Designing a nanobody against the HscB C-terminal domain

The starting design is a nanobody that sits against a mostly helical surface of its target, a bacterial protein containing the C-terminal oligomerisation domain of the co-chaperone HscB.

Target sequence: MMVSIEVSVGELFDKITILRIKQNKLTDQDQLANVNKELEYLEDKAFSNDPEVNALVEELESINEQLWDIENSKRECESNKDFGSKFIELARNVYIKNDQRAKIKKMINIITKSGIIEEKDYTKY

Starting design: QVQLQESGGGLVQAGGSLRLSCAASGSISSSYLMGWYRQAPGKQREFVAISFSSYEVYAGSVKGRFTISRDNAKNTVYLQMNSLEPEDTAVYYCNVRDEGNSYWGQGTQVTVSA

Structure prediction before any mutation:
């Protein structure tokens, strides 16, 4: 069974970039088959020849890749019970990168005139 | 309603620099997406640089050479263009937009001679 919901264009590309990272990082063939199936479906819905949108999607993918690496590094710190300066730097980078991710998604929504725009309200620093 | 007027274009030798300005008639807040675009003769308009809330994205051909910025006190958007190449010759347009509005300037010519 499948369920459909309306999402912003920025949210759609965010999910696509995460799937692309999984496609490059995962090695299990059953997991890759699931990732490839979902990616094909979403890319069909999000087709764009706009170089401006493509540049933003590249930026979004880069930030999501950094967040992927940060999450793995934090889990290594947790495994070793290492909560020193390295862990603190990783934790700070999570919200710094998530702020950048939200800005790029908003830029995509503005450029594509998305009918839905997700809003966030974070304490500034 | 925001009206935009570009200035600062002109003729420059390759390797030179220019600073484009875009004066807005209304207040431009941090919630506007701001951008510079260019159109060379016979080509489609292409993005050069865009910015939202101090986050900046550049076209690959200008990254490292061009810088977008704003001065909210002067209600003005800038494009600093360094290390100019003949391929940068175009009419440059300023754009400001949000979820429901898009405003364009009339353009300023930049010509880079070999």
């Amino acid at each position: 069974m499948m369920v459909s919901i309306e999402v912003s264009v920025g949210e759609l590309f965010d999910k696509i970039t995460i799937l692309r990272i999984k496609q490059n990082k995962l090695t299990d063939q059953d997991q890759l088959a699931n990732v490839n199936k979902e990616l094909e479906y979403l890319e069909d819905k999000a087709f764009s020849n706009d170089p401006e949108v493509n540049a933003l999607v590249e930026e979004l993918e880069s930030i999501n890749e950094q967040l992927w690496d940060i999450e793995n590094s934090k889990r290594e710190c947790e495994s070793n019970k290492d909560f020193g300066s390295k862990f603190i730097e990783l934790a700070r980078n999570v919200y710094i990168k998530n702020d950048q991710r939200a800005k790029i998604k908003k830029m995509i929504n503005i450029i594509t005139k998305s009918g839905i725009i997700e809003e966030k309200d974070y304490t500034k620093y | 309603q925001v009206q935009l007027q570009e200035s600062g274009g002109g003729l420059v030798q390759a390797g030179g620099s220019l600073r484009l300005s875009c004066a807005a008639s209304g207040s431009i807040s941090s919630s506007y997406l701001m951008g510079w675009y260019r159109q060379a003769p016979g080509k489609q308009r292409e993005f050069v640089a865009i910015s939202f809330s101090s986050y900046e994205v550049y076209a690959g051909s200008v990254k490292g050479r061009f810088t977008i910025s704003r001065d909210n006190a002067k209600n003005t958007v800038y494009l600093q263009m360094n290390s100019l190449e003949p391929e940068d010759t175009a009419v440059y347009y300023c754009n400001v937009r949000d979820e429901g509005n898009s405003y364009w300037g009339q353009g300023t010519q930049v010509t880079v001679s070999a």

All structures and binding effects here are computed, not measured. Residues are numbered sequentially along each chain rather than by an antibody scheme, and every edit is to the binder.

The binder's L33 in CDR1 and I50 and F52 in CDR2 gather around target M107. Also in CDR2, Y55 hydrogen-bonds to target E59. Framework Y37 hydrogen-bonds to target E52, while R97 and E99 in CDR3 form salt bridges with target E52 and K106, respectively.

1. Problem: How is predicted binding affected by Y55→S? Solution: It isn't, really. Serine keeps contact with target K103 but gives up E59, I63, Q100 and I104. Binder S53 and S54 form new hydrogen bonds to K103 in place of a backbone bond, which may compensate. The starting design remains the running best.

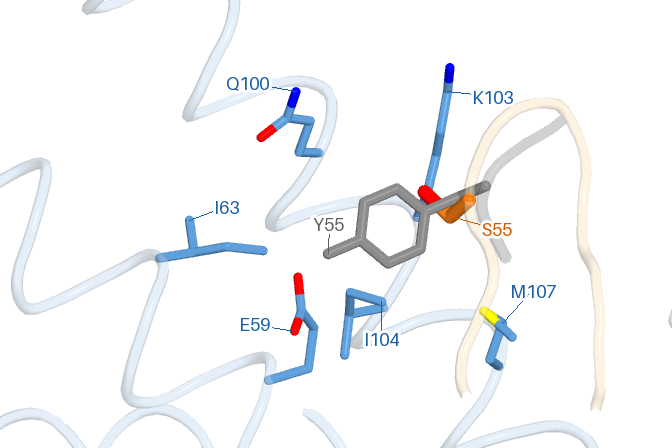
Y55→S near target E59 and K103, with the old side chain gray, the new one orange and target residues blue. These views use one predicted model apiece and draw its polar contacts as dashes; the text goes by what most predictions agree on, which may be fewer bonds.

2. Problem: Does the D98→Y variant lose predicted affinity for the target? Solution: No, it is preserved. This CDR3 aspartate only grazes target I110, and tyrosine finds no lasting partner. Binder E99 loses its bridge to target K106 and contact with I117 but escapes the like-charged E119, perhaps an even trade. The edit is dropped.

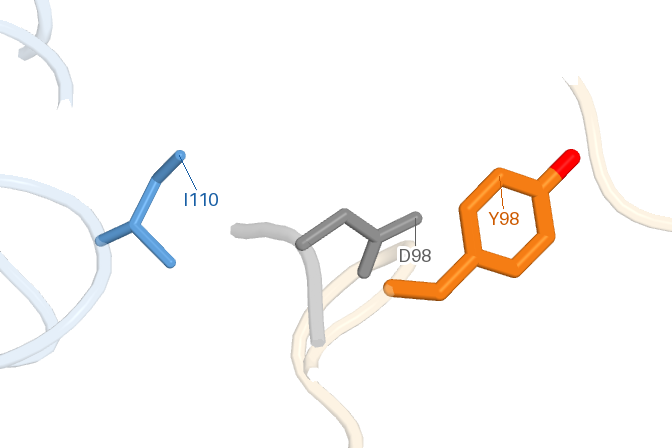
D98→Y beside target I110.

3. Problem: Is the V57→T variant predicted to be a stronger or weaker binder than the running best? Solution: Neither, it is about on par. Valine in CDR2 rests against target A55, L56 and E59. The similarly sized threonine keeps L56 and hydrogen-bonds to E59, apparently exchanging packing for a polar contact of similar worth. V57 stays.

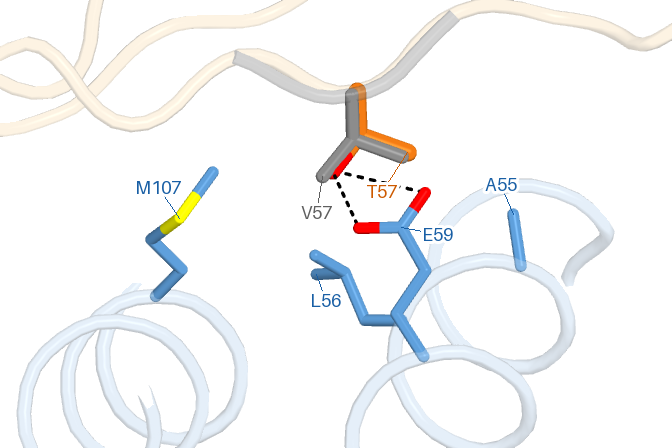
V57→T with target A55, L56 and E59.

4. Problem: How is computed binding affected by Y55→G? Solution: Negatively. Glycine retains none of tyrosine's contacts, and binder I50 and S53 let go of target M107 and K103, respectively. Glycine's flexibility may loosen CDR2 in a way serine does not. The edit is dropped.

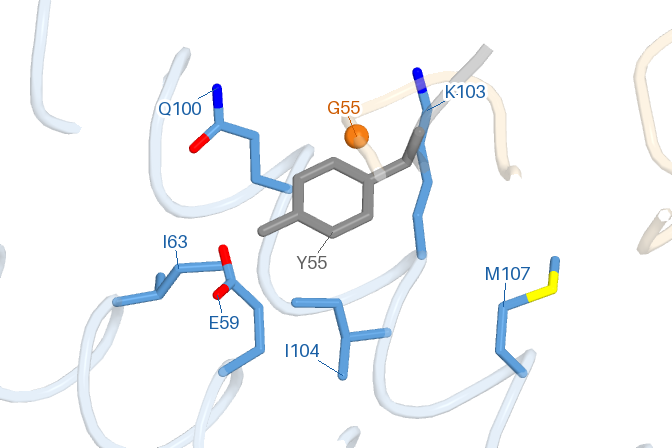
Y55→G with target E59, K103 and M107.

5. Problem: Does the variant with I50→M, F52→D and Y55→F lose predicted affinity? Solution: Yes, a great deal. M50 adds target I111, but D52 keeps only M107 of the old ring's partners, and F55 cannot hydrogen-bond to E59. Binder E99 also loses its salt bridge. Placing a charge against nonpolar M107 may be costly, though no edit is isolated. None is kept.

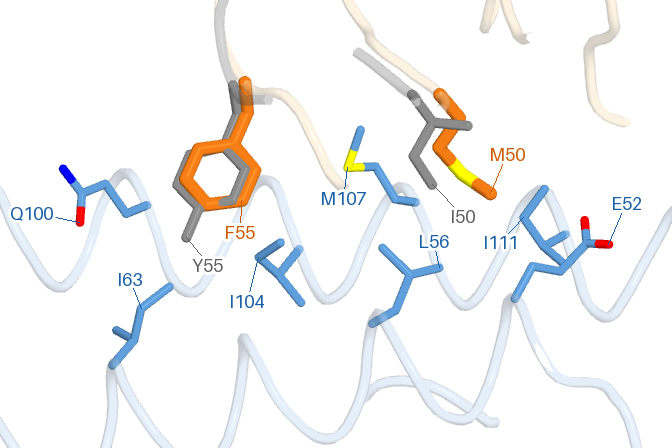
Y55→F and I50→M with target L56, I104, M107 and I111.

6. Problem: With L33→H, F52→T and R97→E, is the design expected to bind more or less strongly than the running best? Solution: Far less strongly. It cannot be placed reliably on the target, so its contacts are unknown. Plausibly, the polar replacements cover target M107 and I110 poorly, and binder E97 repels target E52. All are dropped.

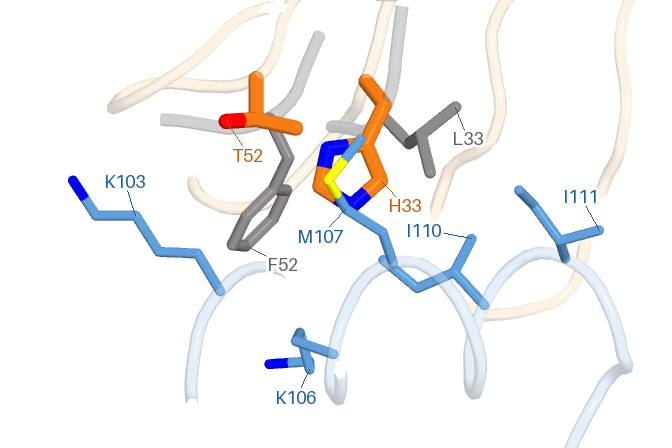
L33→H and F52→T laid onto the earlier design's pose, near target M107 and I110.

7. Problem: What does Y55→V do to predicted binding? Solution: It improves it. Valine gives up target I63 and the E59 hydrogen bond, keeps Q100, K103 and I104, and adds M107. Binder S53 and S54 bond to K103 as they do in the serine variant, so compact nonpolar packing is the likelier source of the gain. This design becomes the running best.

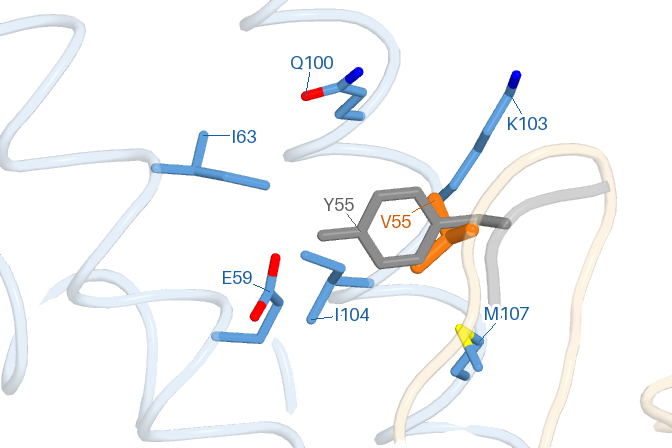
Y55→V with target Q100, K103, I104 and M107.

8. Problem: Do L33→I, S53→Q and E99→L together cost predicted affinity? Solution: No, they raise it. I33 keeps target M107, I110 and I111. Q53 makes a backbone hydrogen bond with target K103, while binder S54 loses its bond. L99 keeps target I110 and I117, shedding both the K106 salt bridge and the like charge near E119. Leucine may suit that patch better, but the credit cannot be divided. All three edits enter the running best.

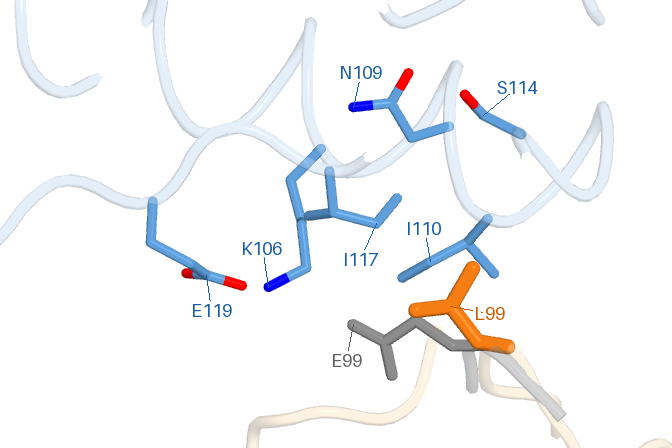
E99→L with target K106, I110, I117 and E119.

9. Problem: Is the L99→F variant a stronger or weaker predicted binder than the running best? Solution: Neither. The ring keeps target I110 and I117 and also reaches N109, K113 and S114. These added partners are polar and may offer a nonpolar ring little. L99 stays.

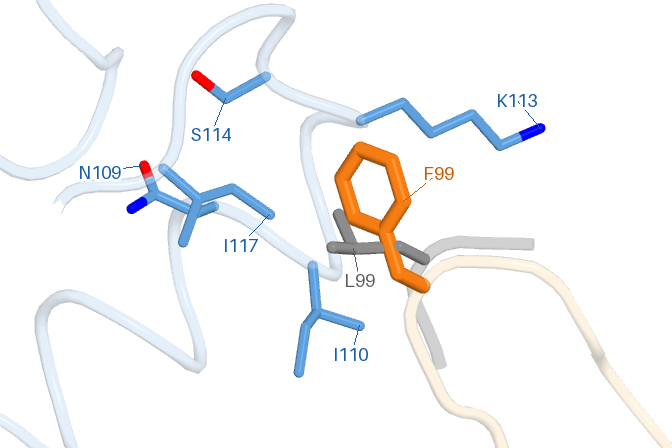
L99→F with target N109, I110, K113, S114 and I117.

10. Problem: How is modelled binding affected by D98→N? Solution: Hardly at all. Both side chains merely brush target I110, so the charge here seems unimportant. D98 stays.

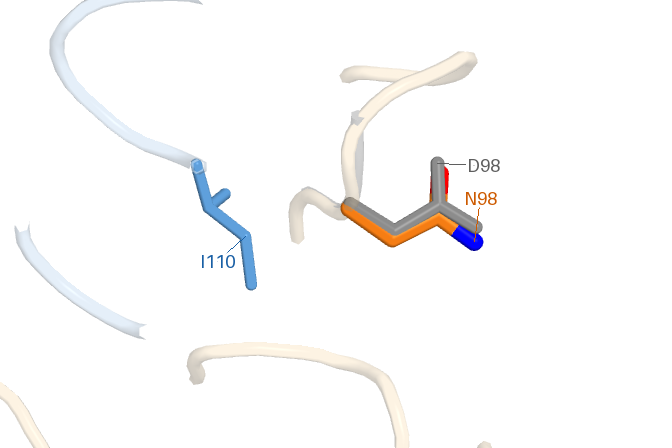
D98→N beside target I110.

11. Problem: Does the variant with S31→D, F52→L and D98→N lose computed affinity? Solution: No, it holds steady. Leucine meets target K103, K106 and M107 just as phenylalanine does, suggesting that an aromatic ring is optional. Positions 31, in CDR1, and 98 remain at the fringe, and binder S54 takes over from Q53 in bonding to K103. None of the edits is kept.

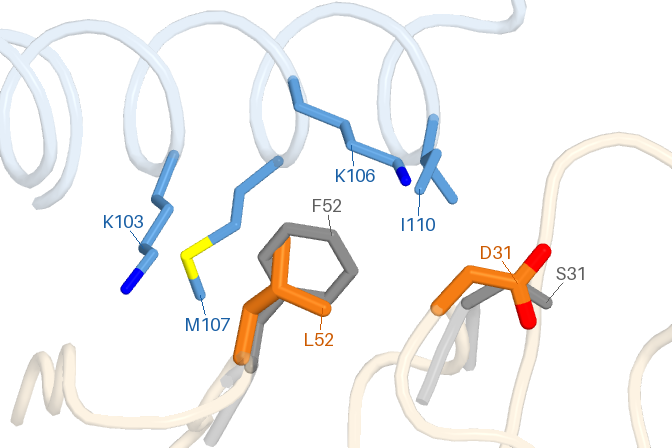
F52→L and S31→D with target K103, K106, M107 and I110.

12. Problem: Do R97→K, D98→N and S102→N make a stronger or weaker predicted binder? Solution: Neither, it roughly matches the running best. Lysine stays against target I110 but loses the salt bridge to E52. N98 remains marginal, and position 102 in CDR3 has no lasting contact before or after. The running best is unchanged.

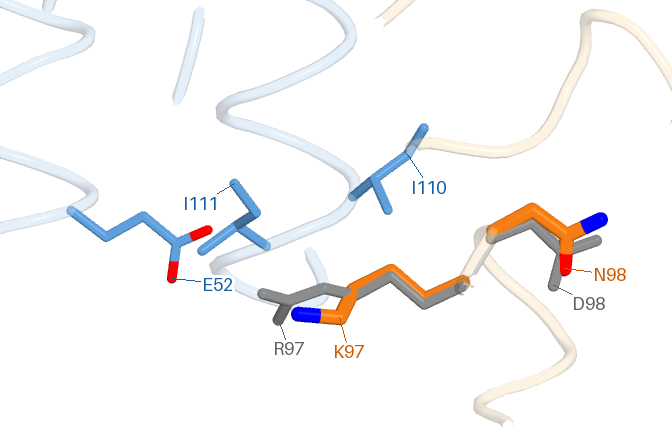
R97→K and D98→N with target E52, I110 and I111.

13. Problem: How does S102→N alone affect predicted binding? Solution: It makes little difference. Neither polar side chain steadily engages the target, which probably explains the tolerance. S102 stays.

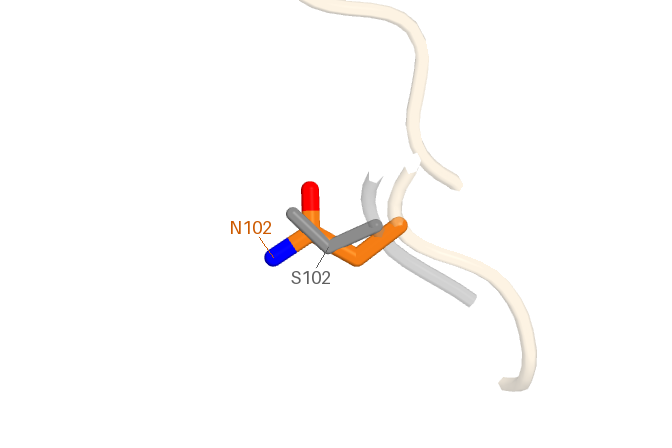
S102→N, with no target residue close enough to draw.

14. Problem: Does R97→K alone reduce predicted affinity? Solution: No, it is preserved. Again the bridge to target E52 disappears while contact with I110 remains. A long, flexible, positive side chain appears sufficient even without that direct pairing. R97 stays.

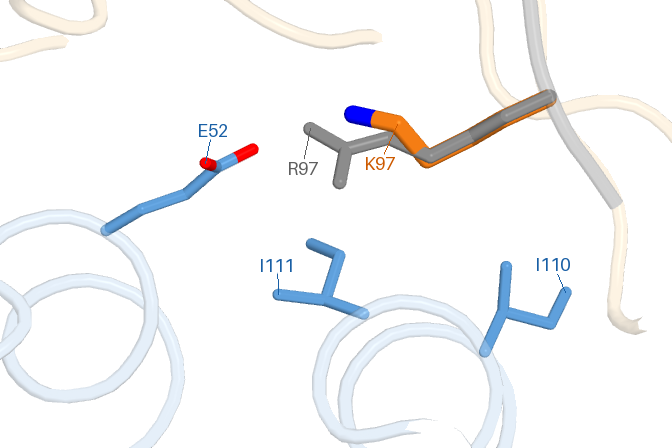
R97→K with target E52, I110 and I111.

15. Problem: Is the V55→W variant expected to be a stronger or weaker binder than the running best? Solution: Weaker. Tryptophan keeps target I104 and reaches I63 and Q100, but leaves K103 and M107. Its bulk probably cannot settle where valine does. V55 stays.

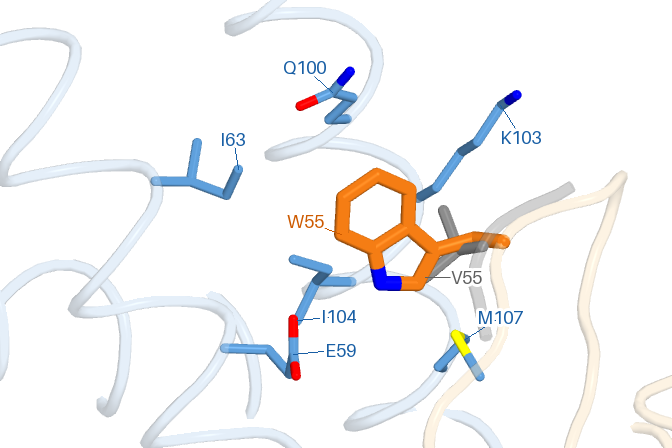
V55→W with target I63, Q100, K103, I104 and M107.

16. Problem: How is computed binding affected by F52→Y, R97→K and L99→F? Solution: Not appreciably. Y52 keeps target K103, K106 and M107, K97 holds I110 without the salt bridge, and F99 adds K106 and N109. Each edit largely preserves side-chain character, which may explain the even result. None is carried forward.

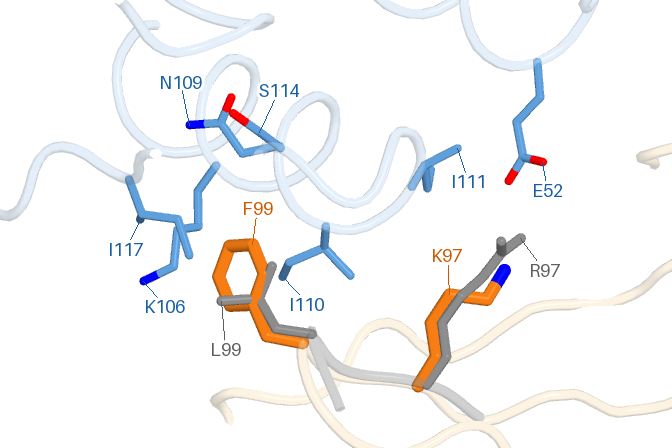
L99→F and R97→K with target E52, K106, I110 and I117.

17. Problem: Does the R97→Y variant lose predicted affinity? Solution: Yes, and the loss is large. Tyrosine leaves target E52 and I110 for S114. Binder I50 also parts from target E52, and binder L99 from I110. Since lysine manages without the salt bridge, lost packing or lost positive charge is the likelier cause. R97 stays.

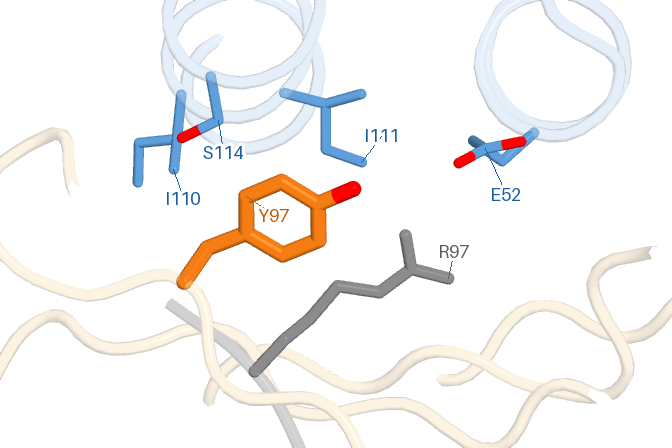
R97→Y with target E52, I110 and S114.

18. Problem: With S31→V, F52→H and L99→H, is predicted binding stronger or weaker than for the running best? Solution: Weaker. V31 loses a faint contact with target I110, H52 loses K106, and H99 still meets I110 and I117. The more polar histidines may suit these surfaces less well, though their separate effects are unknown. The edits are dropped.

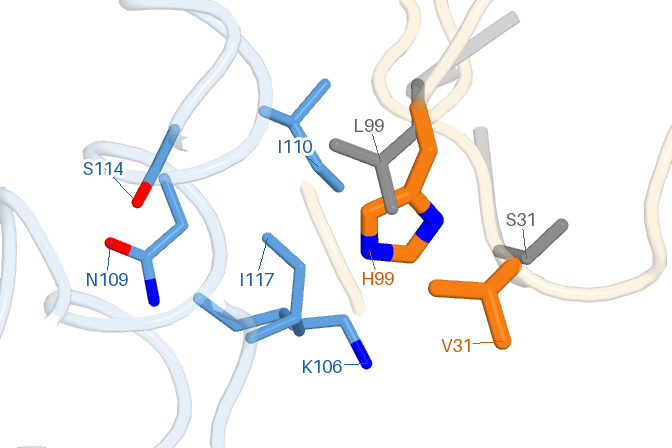
L99→H and S31→V with target K106, I110 and I117.

The best design overall is design 8, carrying L33→I, S53→Q, Y55→V and E99→L. It is predicted to bind better than the start, and its interface is modelled with confidence.

Final design: QVQLQESGGGLVQAGGSLRLSCAASGSISSSYIMGWYRQAPGKQREFVAISFQSVEVYAGSVKGRFTISRDNAKNTVYLQMNSLEPEDTAVYYCNVRDLGNSYWGQGTQVTVSA

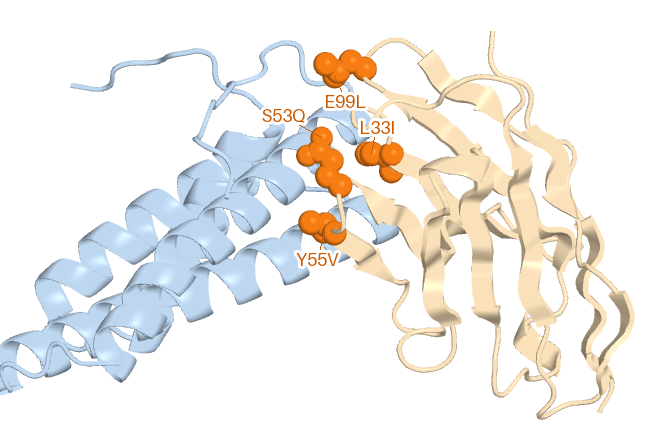
The final complex, with the target pale blue, the binder pale orange and side chains that differ from the start as orange spheres.

For this target, the predictions favor nonpolar cover over I104, M107, I110, I111 and I117. The binder supplies it through I33, I50, a hydrophobic or aromatic residue at 52 such as phenylalanine, leucine or tyrosine, a compact valine at 55, and leucine or phenylalanine at 99. Valine at 55 is the only gain traced to a single edit.

Around that core, they favor arginine or lysine at binder position 97, lying against target I110. The final model also has binder Y37 and F47 against target E52, Q53 bonded to target K103, and V57 and framework K63 meeting target E59. Binder positions 98 and 102 appear to matter little. The predictions argue against glycine or tryptophan at 55, tyrosine at 97 and, less certainly because those edits come in groups, an acid at 97 or aspartate, threonine or histidine in the nonpolar core.